Client: The target is a winged helix-turn-helix transcriptional regulator from Blautia, with this sequence: MSNRKTEVVCPLIFANRIIGGKWKMRILWHIIHGENRFGILKKCIPEISEKVLYTNLRELEEEGILHKEVVKEQKPAIVFYHLNEEYMEIKEILCAICKLAKRHADKNGEPIQEDTYQKVRYCTEGPDCV
The starting binder, a nanobody and the first parent sequence, is: QVKLEESGGGLVQAGGSLRLSCAASERPSGLVSMAWFRQAPGAEREFVAVIFWNVPSPYYADSVKGRFTISRDNAKVTVYLQMNNLKREDTAVYFCAVRAPRRSGGSYDYYTYWGQGTQVTVSS

Here is the predicted structure of the unmutated complex.
Amino acid sequence: MSNRKTEVVCPLIFANRIIGGKWKMRILWHIIHGENRFGILKKCIPEISEKVLYTNLRELEEEGILHKEVVKEQKPAIVFYHLNEEYMEIKEILCAICKLAKRHADKNGEPIQEDTYQKVRYCTEGPDCV
Amino acid sequence: QVKLEESGGGLVQAGGSLRLSCAASERPSGLVSMAWFRQAPGAEREFVAVIFWNVPSPYYADSVKGRFTISRDNAKVTVYLQMNNLKREDTAVYFCAVRAPRRSGGSYDYYTYWGQGTQVTVSS
Repeated sequence: MSNRKTEVVCPLIFANRIIGGKWKMRILWHIIHGENRFGILKKCIPEISEKVLYTNLRELEEEGILHKEVVKEQKPAIVFYHLNEEYMEIKEILCAICKLAKRHADKNGEPIQEDTYQKVRYCTEGPDCV
Repeated sequence: QVKLEESGGGLVQAGGSLRLSCAASERPSGLVSMAWFRQAPGAEREFVAVIFWNVPSPYYADSVKGRFTISRDNAKVTVYLQMNNLKREDTAVYFCAVRAPRRSGGSYDYYTYWGQGTQVTVSS
């Protein structure tokens, strides 16, 4: 579509497709740090349902944010999710968002659960979902 | 054209160790991962381990987890497979493979480059 000169769209509207909603930032953060299979993502984000996890992964793939690496030489096949190369700066973006969010919570005296400290650590050092 | 050269195979007694190497002739554009596969006589090729180029955590098949370690040389496009506590069931030809598109904008659907394989034989 080449004729949209009269409607200017703020590019941040598209940010919702990348990092929007309840789950995408957490999913992407784990994938970037090596937790890149459906089962381990479910383990690292235990409150997400399998249906919602699948839907979010599919949406990220359909938008071209992620691609799959399928290993058919294993039964059942193994699927790894990867951030596409043109979106690799998402790591720095998510780290900055996490740091801002933590400062906001501290300023407002909001209690931070143990798993929130793990998320802050993920922003700086990567995930450890042992 | 990327060429993969495996080395380090051989004959070893059960419980022993071997270290395999796989060197790529050049870094493929869009390199995603390098992996080891193995194929015993009369069997389908099976996955062993994979190391990802842009993320830290390798992944292992259940049959080798805790015994095998995949690693890479940060300065080269070379991966290693340290195989400890070898069992007769580990006897196979071991293949190195690369997942990267063959050309700009190409598919990531398959491992695009494969080595010729190196034989590992575990005797009692």
Every structure and every binding effect discussed here is a computer prediction, not a laboratory measurement.

Client: Numbering runs straight along each chain. Round one makes three swaps in the nanobody: G30->S in CDR1, and R99->K/Y108->R in CDR3. How does the trio fare?

Consultant: It is predicted to be beneficial, so all three swaps carry forward into the parent sequence. S30 now rests against the target's E85, which G30 hardly reached. K99 still lies on the target's E69 but gives up R99's salt bridge and its hydrogen bond to the backbone of V70. Y108 sat on the target's H67; R108 instead touches N84 and E86 and forms a salt bridge with E86. A positive side chain probably suits that acidic patch, though this round alone cannot say which swap matters.

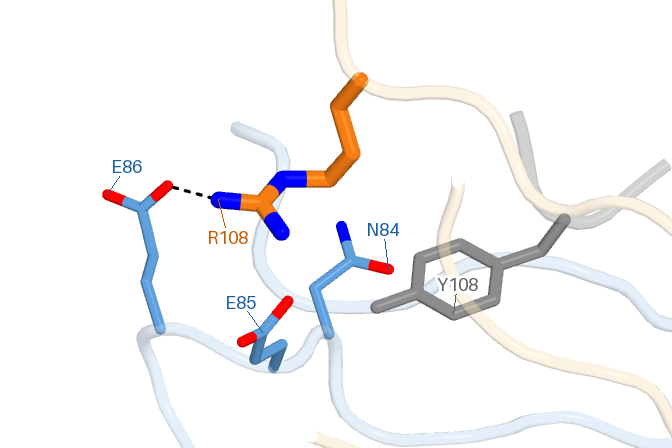
Close-up of Y108->R near target residues N84, E85 and E86, with the old side chain gray, the new one orange and the target's residues blue. The close-ups each come from a single predicted structure, whose polar contacts are dashed; the description keeps to bonds found in a majority of the models.

Client: Round two tests one of those positions alone: R108->Y, with S30 and K99 left in place.

Consultant: It ranks far worse, and the parent sequence keeps R108. The arginine's salt bridge with the target's E86 is at stake, and tyrosine has no charge to replace it, which is a likely reason. The model finds no reliable placement for the variant, so its new contacts can't be read. Since this is a single swap, it does show that arginine is preferred over tyrosine here, at least beside S30 and K99.

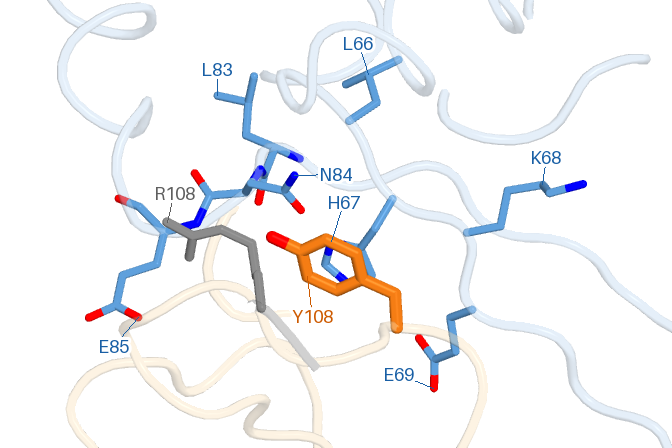
Close-up of R108->Y laid onto the earlier design's pose, with target residues L66, H67, K68, E69, L83, N84 and E85 drawn.

Client: Round three pairs P56->F in CDR2 with Y110->R in CDR3, so a larger ring at one site and a positive charge at the other.

Consultant: The pair is predicted to be strongly deleterious and is dropped. In the parent sequence, P56 nestles against the target's H33 and Y122. Y110 lies on H67 and hydrogen-bonds to N84 and to the backbone of E85. With both swapped, no trustworthy pose emerges. Bulk at 56 or the loss of tyrosine at 110 could be to blame, and the round can't separate them.

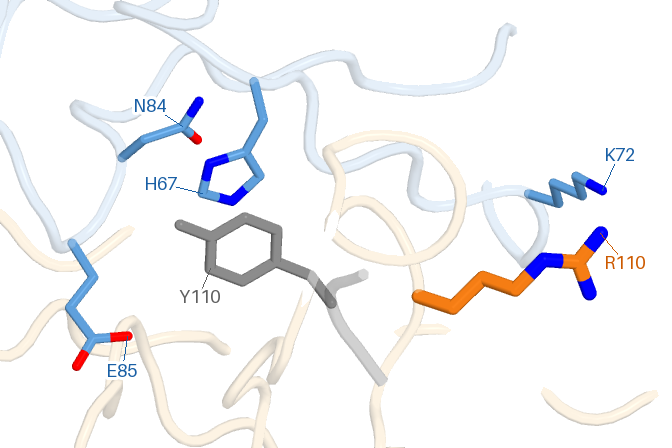
Close-up of Y110->R laid onto the earlier design's pose, with target residues H67, K72, N84 and E85 drawn.

Client: Round four has P56->F again, now with V50->L, also in CDR2.

Consultant: This one comes out far behind in the prediction, and the parent sequence stands. L50 keeps V50's contact with the target's F80, but F56 finds no lasting partner and the binder shifts. F47 and F52 pick up the target's Q74 and E69, and K99 gains a salt bridge with E69. In exchange, S30 loses E85, V32 loses H82 and S33 loses its hydrogen bond to E69. Phenylalanine may simply be too big for proline's place, but V50->L isn't cleared either.

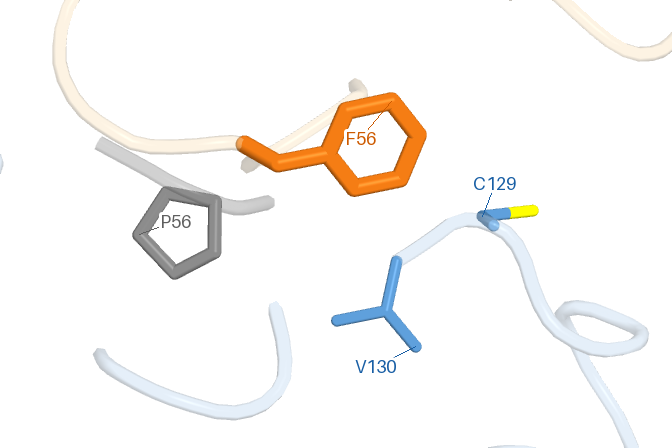
Close-up of P56->F, with target residues C129 and V130 drawn.

Client: Round five puts a charge into CDR1 and removes one from CDR3: V32->K/R108->T.

Consultant: It is computed to be unfavorable, and neither swap is kept. V32 sits against the target's H67 and H82, while K32 only grazes E85. T108 touches K68 and V70 but, being uncharged, cannot restore the salt bridge with E86. The pose moves too: K99 pairs with E69 and D109 bonds with H67 and K68, yet R45 loses its salt bridge with E73. The new contacts evidently don't make up for the old ones in the prediction.

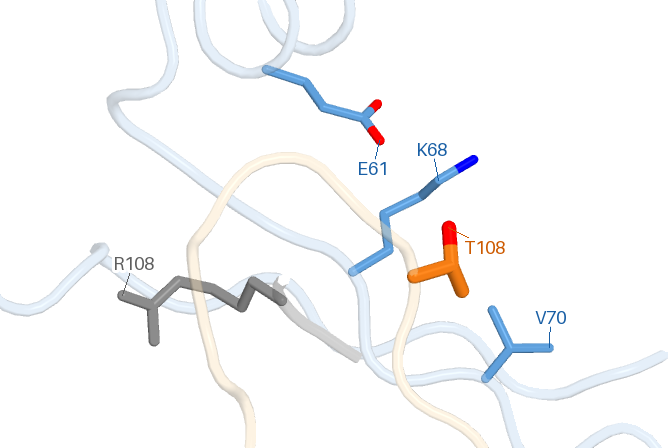
Close-up of R108->T, with target residues E61, K68 and V70 drawn.

Client: Round six changes three CDR residues: S29->Y and S33->G in CDR1, and Y59->V in CDR2.

Consultant: The trio is predicted to bind far worse, so the parent sequence is unchanged. S29 does little, merely brushing the target's E85. S33 hydrogen-bonds to E69, which glycine cannot do, having no side chain. Y59 spreads over R37, I78 and F80, and valine is much smaller. Those two losses are plausible causes, but the variant's pose is too uncertain to confirm either.

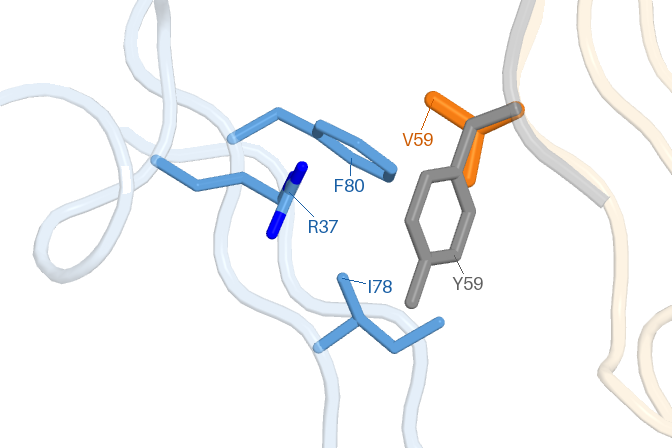
Close-up of Y59->V laid onto the earlier design's pose, with target residues R37, I78 and F80 drawn.

Client: Round seven is V32->Y in CDR1 with V50->W/P56->D in CDR2.

Consultant: It ranks far worse and goes no further. All three parent residues are compact: V32 lies on the target's H67 and H82, V50 on F80, and P56 on H33 and Y122. Two of the replacements are much bulkier and the third is charged, so a poor fit is a fair guess. The model gives no dependable pose to check it against, and no single swap can be blamed.

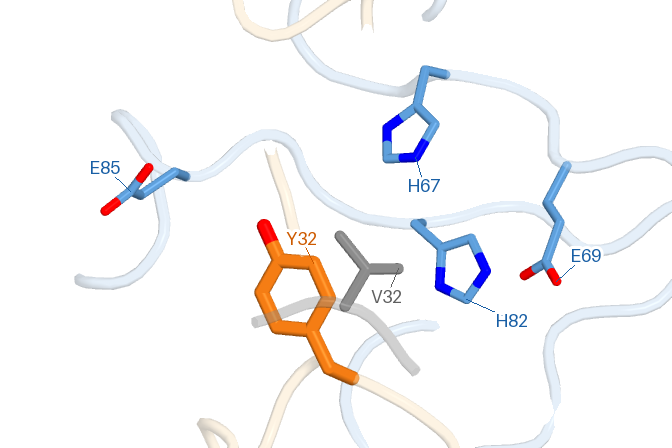
Close-up of V32->Y, with target residues H67, E69, H82 and E85 drawn.

Client: Round eight looks gentler: F52->Y/V55->I, both in CDR2. One adds a hydroxyl, the other a single carbon.

Consultant: Even so, it is predicted to be strongly deleterious, and F52 and V55 stay. F52 rests on the target's F80 and H82, and V55 on I32 and G34. The added polarity or size may be poorly tolerated in such close packing, but the variant has no reliable pose, so the contacts don't settle the question.

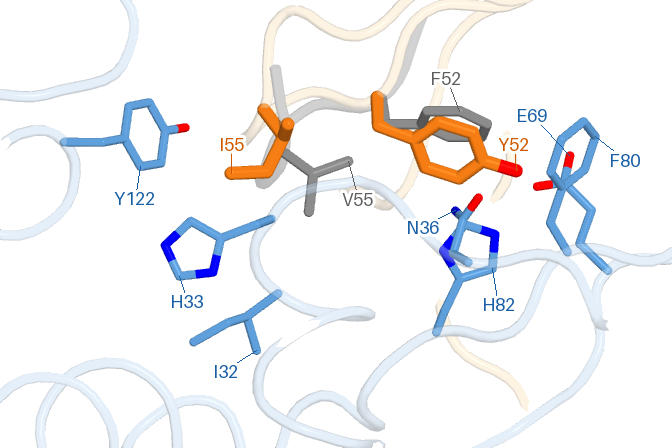
Close-up of V55->I and F52->Y laid onto the earlier design's pose, with target residues I32, H33, N36, E69, F80, H82 and Y122 drawn.

Client: Round nine spreads out again: S29->G in CDR1, Y59->L in CDR2 and Y110->F in CDR3.

Consultant: It comes out behind in the prediction, and nothing is carried forward. The binder adopts a different pose. L59 keeps only the target's F80, losing R37 and I78. F110 has no hydroxyl, so the side-chain hydrogen bonds Y110 made to N84 and the backbone of E85 are gone, and it touches K72 instead. G29 makes no lasting contact. Losing tyrosine at two sites is the likeliest reason, with the share of each unknown.

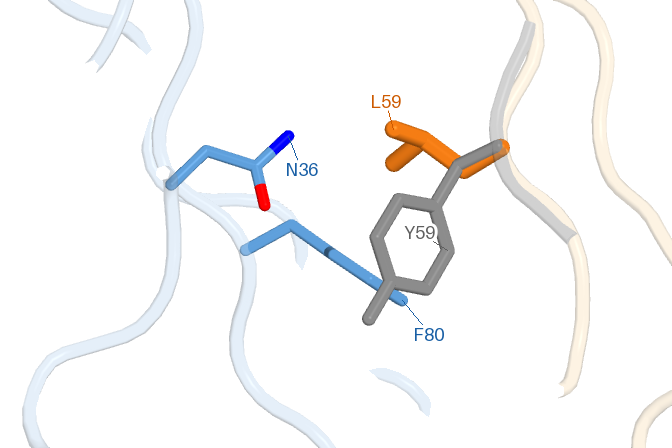
Close-up of Y59->L, with target residues N36 and F80 drawn.

Client: Round ten goes polar: V55->N/Y59->Q in CDR2 and K99->N in CDR3.

Consultant: The prediction puts it far behind the parent sequence, which remains as it was. V55 covers the target's I32 and G34, Y59 covers R37, I78 and F80, and K99 lies against E69. Asparagine and glutamine are poor substitutes for greasy or aromatic surface, which may explain the drop. The pose is again unreliable, and the three effects can't be separated.

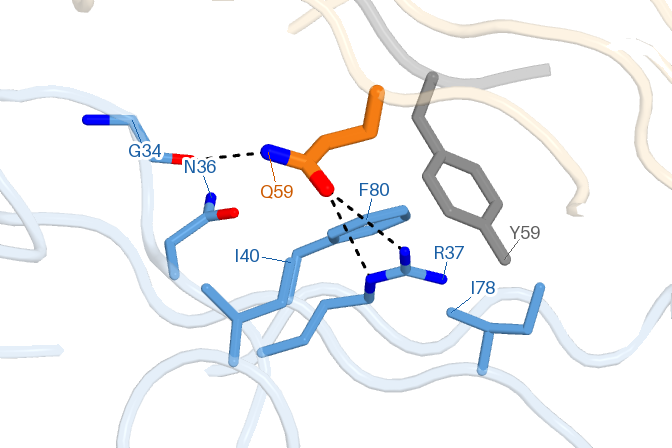
Close-up of Y59->Q, with target residues G34, N36, R37, I40, I78 and F80 drawn.

Client: Round eleven is a lone swap in CDR1, S29->P, at a residue that only brushes the target's E85.

Consultant: Despite that, it is predicted to be strongly deleterious, and S29 is retained. P29 touches nothing lasting, but the whole pose shifts. F47 moves onto the target's Q74 and K99 gains a salt bridge with E69, while S30 loses E85, V32 loses H82 and R45 loses its packing against E73. Proline is stiffer than serine, so it may disturb the loop's shape. The contacts alone don't account for so large a drop.

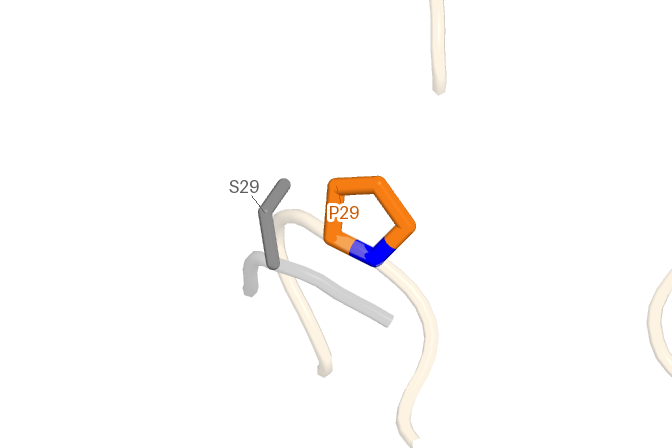
Close-up of S29->P, where no target residue is close enough to be drawn.

Client: Round twelve undoes two of the first round's changes, S30->G/R108->Y, and leaves K99.

Consultant: It ranks worse, so S30 and R108 stay. G30 loses the target's E85, and Y108 swaps the salt bridge with E86 for contact with H67 and a backbone pairing with V70. K99 does gain a salt bridge with E69 and a hydrogen bond to V70's backbone, and D109 reaches K72. But R45's salt bridge and F47's backbone pairing, both with E73, disappear. Losing charge pairs at the acidic residues probably costs more than the gains return.

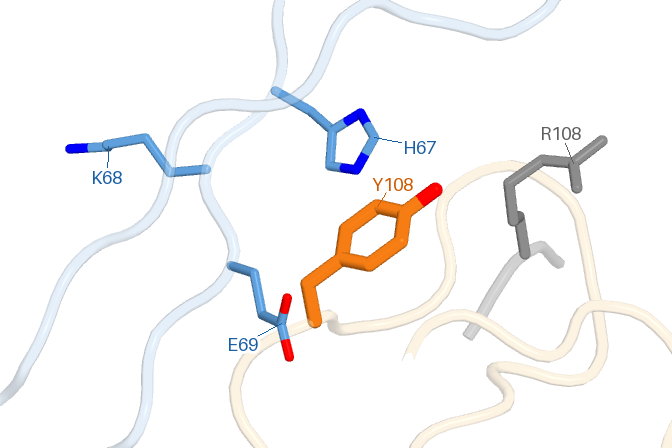
Close-up of R108->Y, with target residues H67, K68 and E69 drawn.

Client: Round thirteen tests CDR1 position 32 alone: V32->Q.

Consultant: It is predicted to bind far worse, and V32 remains. Q32 still touches the target's H67 but lets go of H82. The pose shifts: F47 turns to Q74 and K99 bonds to V70's backbone, while S30 loses E85 and R45 loses its salt bridge with E73. A polar side chain seems ill suited to this spot, which agrees with the lysine result in round five.

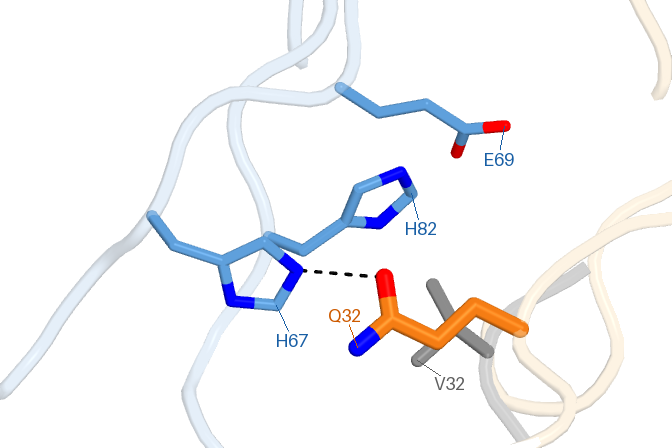
Close-up of V32->Q, with target residues H67, E69 and H82 drawn.

Client: Round fourteen is another single swap, K99->H in CDR3.

Consultant: It is computed to be favorable, and H99 joins the parent sequence. K99 lay against the target's E69; H99 does the same and adds a hydrogen bond to H67. Nearby, P101 now meets H67, and Y111 contacts and hydrogen-bonds to E69. Some contacts go: S30 with E85, F47's packing on E73, and R108 with N84. Histidine is both aromatic and polar, which may let it serve two neighbors at once.

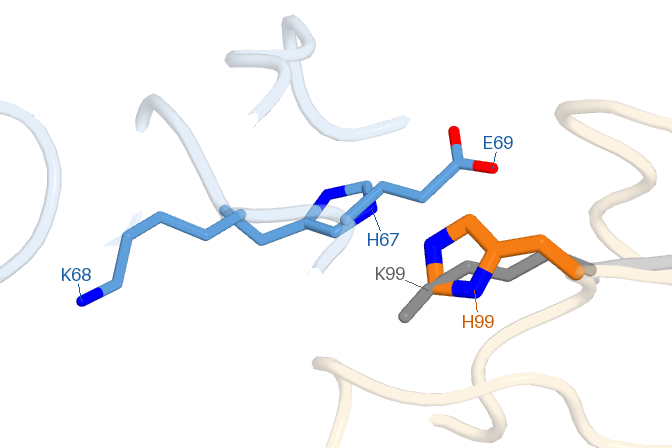
Close-up of K99->H, with target residues H67, K68 and E69 drawn.

Client: Round fifteen trims three residues of that new parent sequence: F52->L/Y59->F in CDR2 and R108->Q in CDR3.

Consultant: It is predicted to be strongly deleterious, and none is kept. L52 holds the target's H82 but loses F80, perhaps because it lacks a flat ring. F59 keeps all of Y59's contacts with R37, I78 and F80. R108 no longer has a lasting contact in this parent sequence, and Q108 only skims K72. F47's backbone pairing with E73 and P56's contact with H33 also vanish. F52->L is a suspect, not a proven cause.

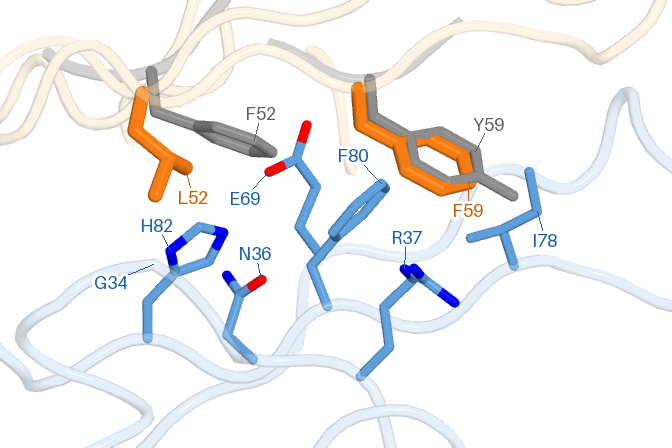
Close-up of Y59->F and F52->L, with target residues G34, N36, R37, E69, I78, F80 and H82 drawn.

Client: Round sixteen stays in CDR3 with H99->N/D109->S.

Consultant: It comes out behind, and H99 and D109 stay. N99 still lies on the target's E69 but lacks the hydrogen bond to H67, and P101 leaves H67 as well. D109 had no lasting contact, and S109 barely reaches V70. F47 regains E73. Asparagine is polar but has no ring, so it may be only half a replacement for histidine.

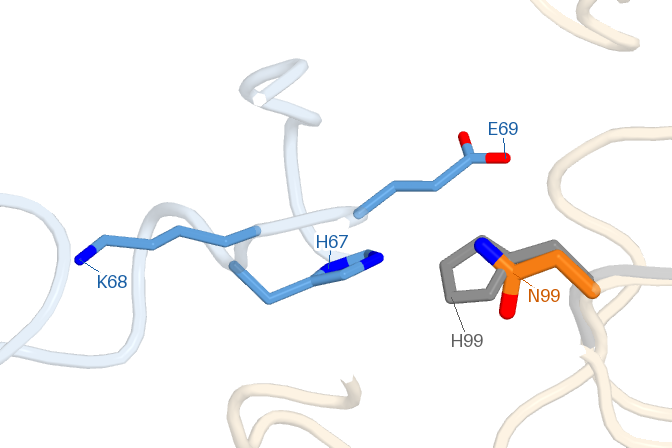
Close-up of H99->N, with target residues H67, K68 and E69 drawn.

Client: Round seventeen joins V50->I in CDR2 with Y110->D in CDR3.

Consultant: The pair is predicted to be beneficial, and both swaps enter the parent sequence. I50 keeps V50's hold on the target's F80 with a slightly larger greasy side chain. By this stage Y110 had no lasting contact, whereas D110 rests on V70. F47 also meets E73, and S104 meets N84. A negative charge may sit well near the target's K68 and K72, but the gain can't be assigned to either swap.

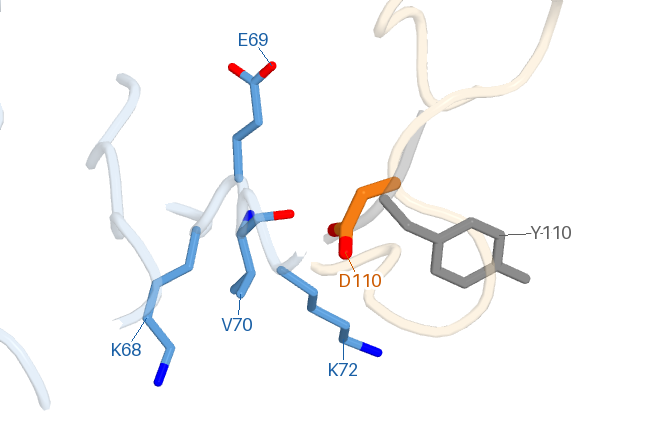
Close-up of Y110->D, with target residues K68, E69, V70 and K72 drawn.

Client: Round eighteen returns to CDR3 with H99->F/Y111->D.

Consultant: It ranks worse, and the parent sequence is unchanged. F99 still covers the target's E69 but cannot hydrogen-bond to H67. Y111 bonded to E69, and D111 makes no lasting contact, plausibly because two negative charges repel. R108 gains a salt bridge with E69 and F52 touches N36, but the prediction still favors H99 and Y111 together.

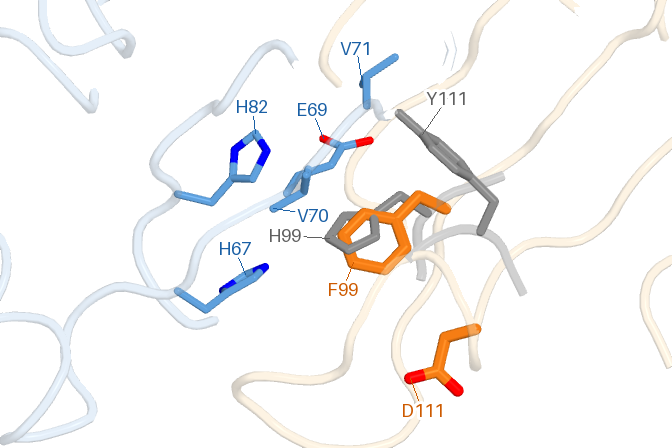
Close-up of H99->F and Y111->D, with target residues H67, E69, V70, V71 and H82 drawn.

Client: Which sequence stands at the end, and how does it compare with the start?

Consultant: It is the parent sequence from round seventeen, carrying G30->S/V50->I/R99->H/Y108->R/Y110->D. It ranks far better than the starting nanobody in the prediction, with a confident modelled interface: QVKLEESGGGLVQAGGSLRLSCAASERPSSLVSMAWFRQAPGAEREFVAIIFWNVPSPYYADSVKGRFTISRDNAKVTVYLQMNNLKREDTAVYFCAVHAPRRSGGSRDDYTYWGQGTQVTVSS

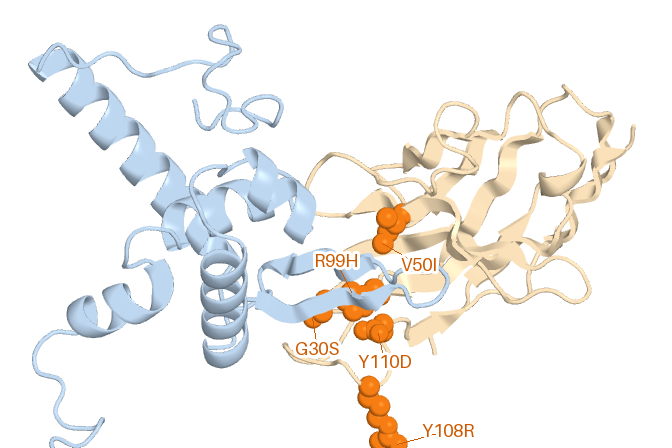
The whole final complex, with the target pale blue, the binder pale orange and the side chains that differ from the start shown as orange spheres.

Client: So what does this target want from a binder?

Consultant: The predictions favor a snug, greasy CDR2. Residue 50 should be valine or isoleucine against the target's F80, F52 should cover F80 and H82, V55 and P56 should sit by I32, G34 and H33, and Y59 should span R37, I78 and F80. Every other replacement tried there lost, though always in company, so the blame at each site is uncertain.

In CDR1, they favor valine at 32: glutamine alone fell far behind. S33 is worth keeping for its hydrogen bond to E69, and S29 should not become proline, even though it hardly touches the target.

In CDR3, they favor histidine at 99, which beat lysine in a direct comparison and reaches both H67 and E69. Y111 also serves E69. Arginine at 108 beat tyrosine when tested alone, but it has no lasting contact in the final model, so its role there is unclear. Aspartate at 110 is promising but arrived together with I50.

In the framework, R45 pairs with the target's E73 and F47 lies along the same strand. Neither was ever swapped, so keeping them is prudent rather than proven. What to avoid, on these predictions, is polar or charged side chains at 32, oversized ones in CDR2, and a negative charge facing E69.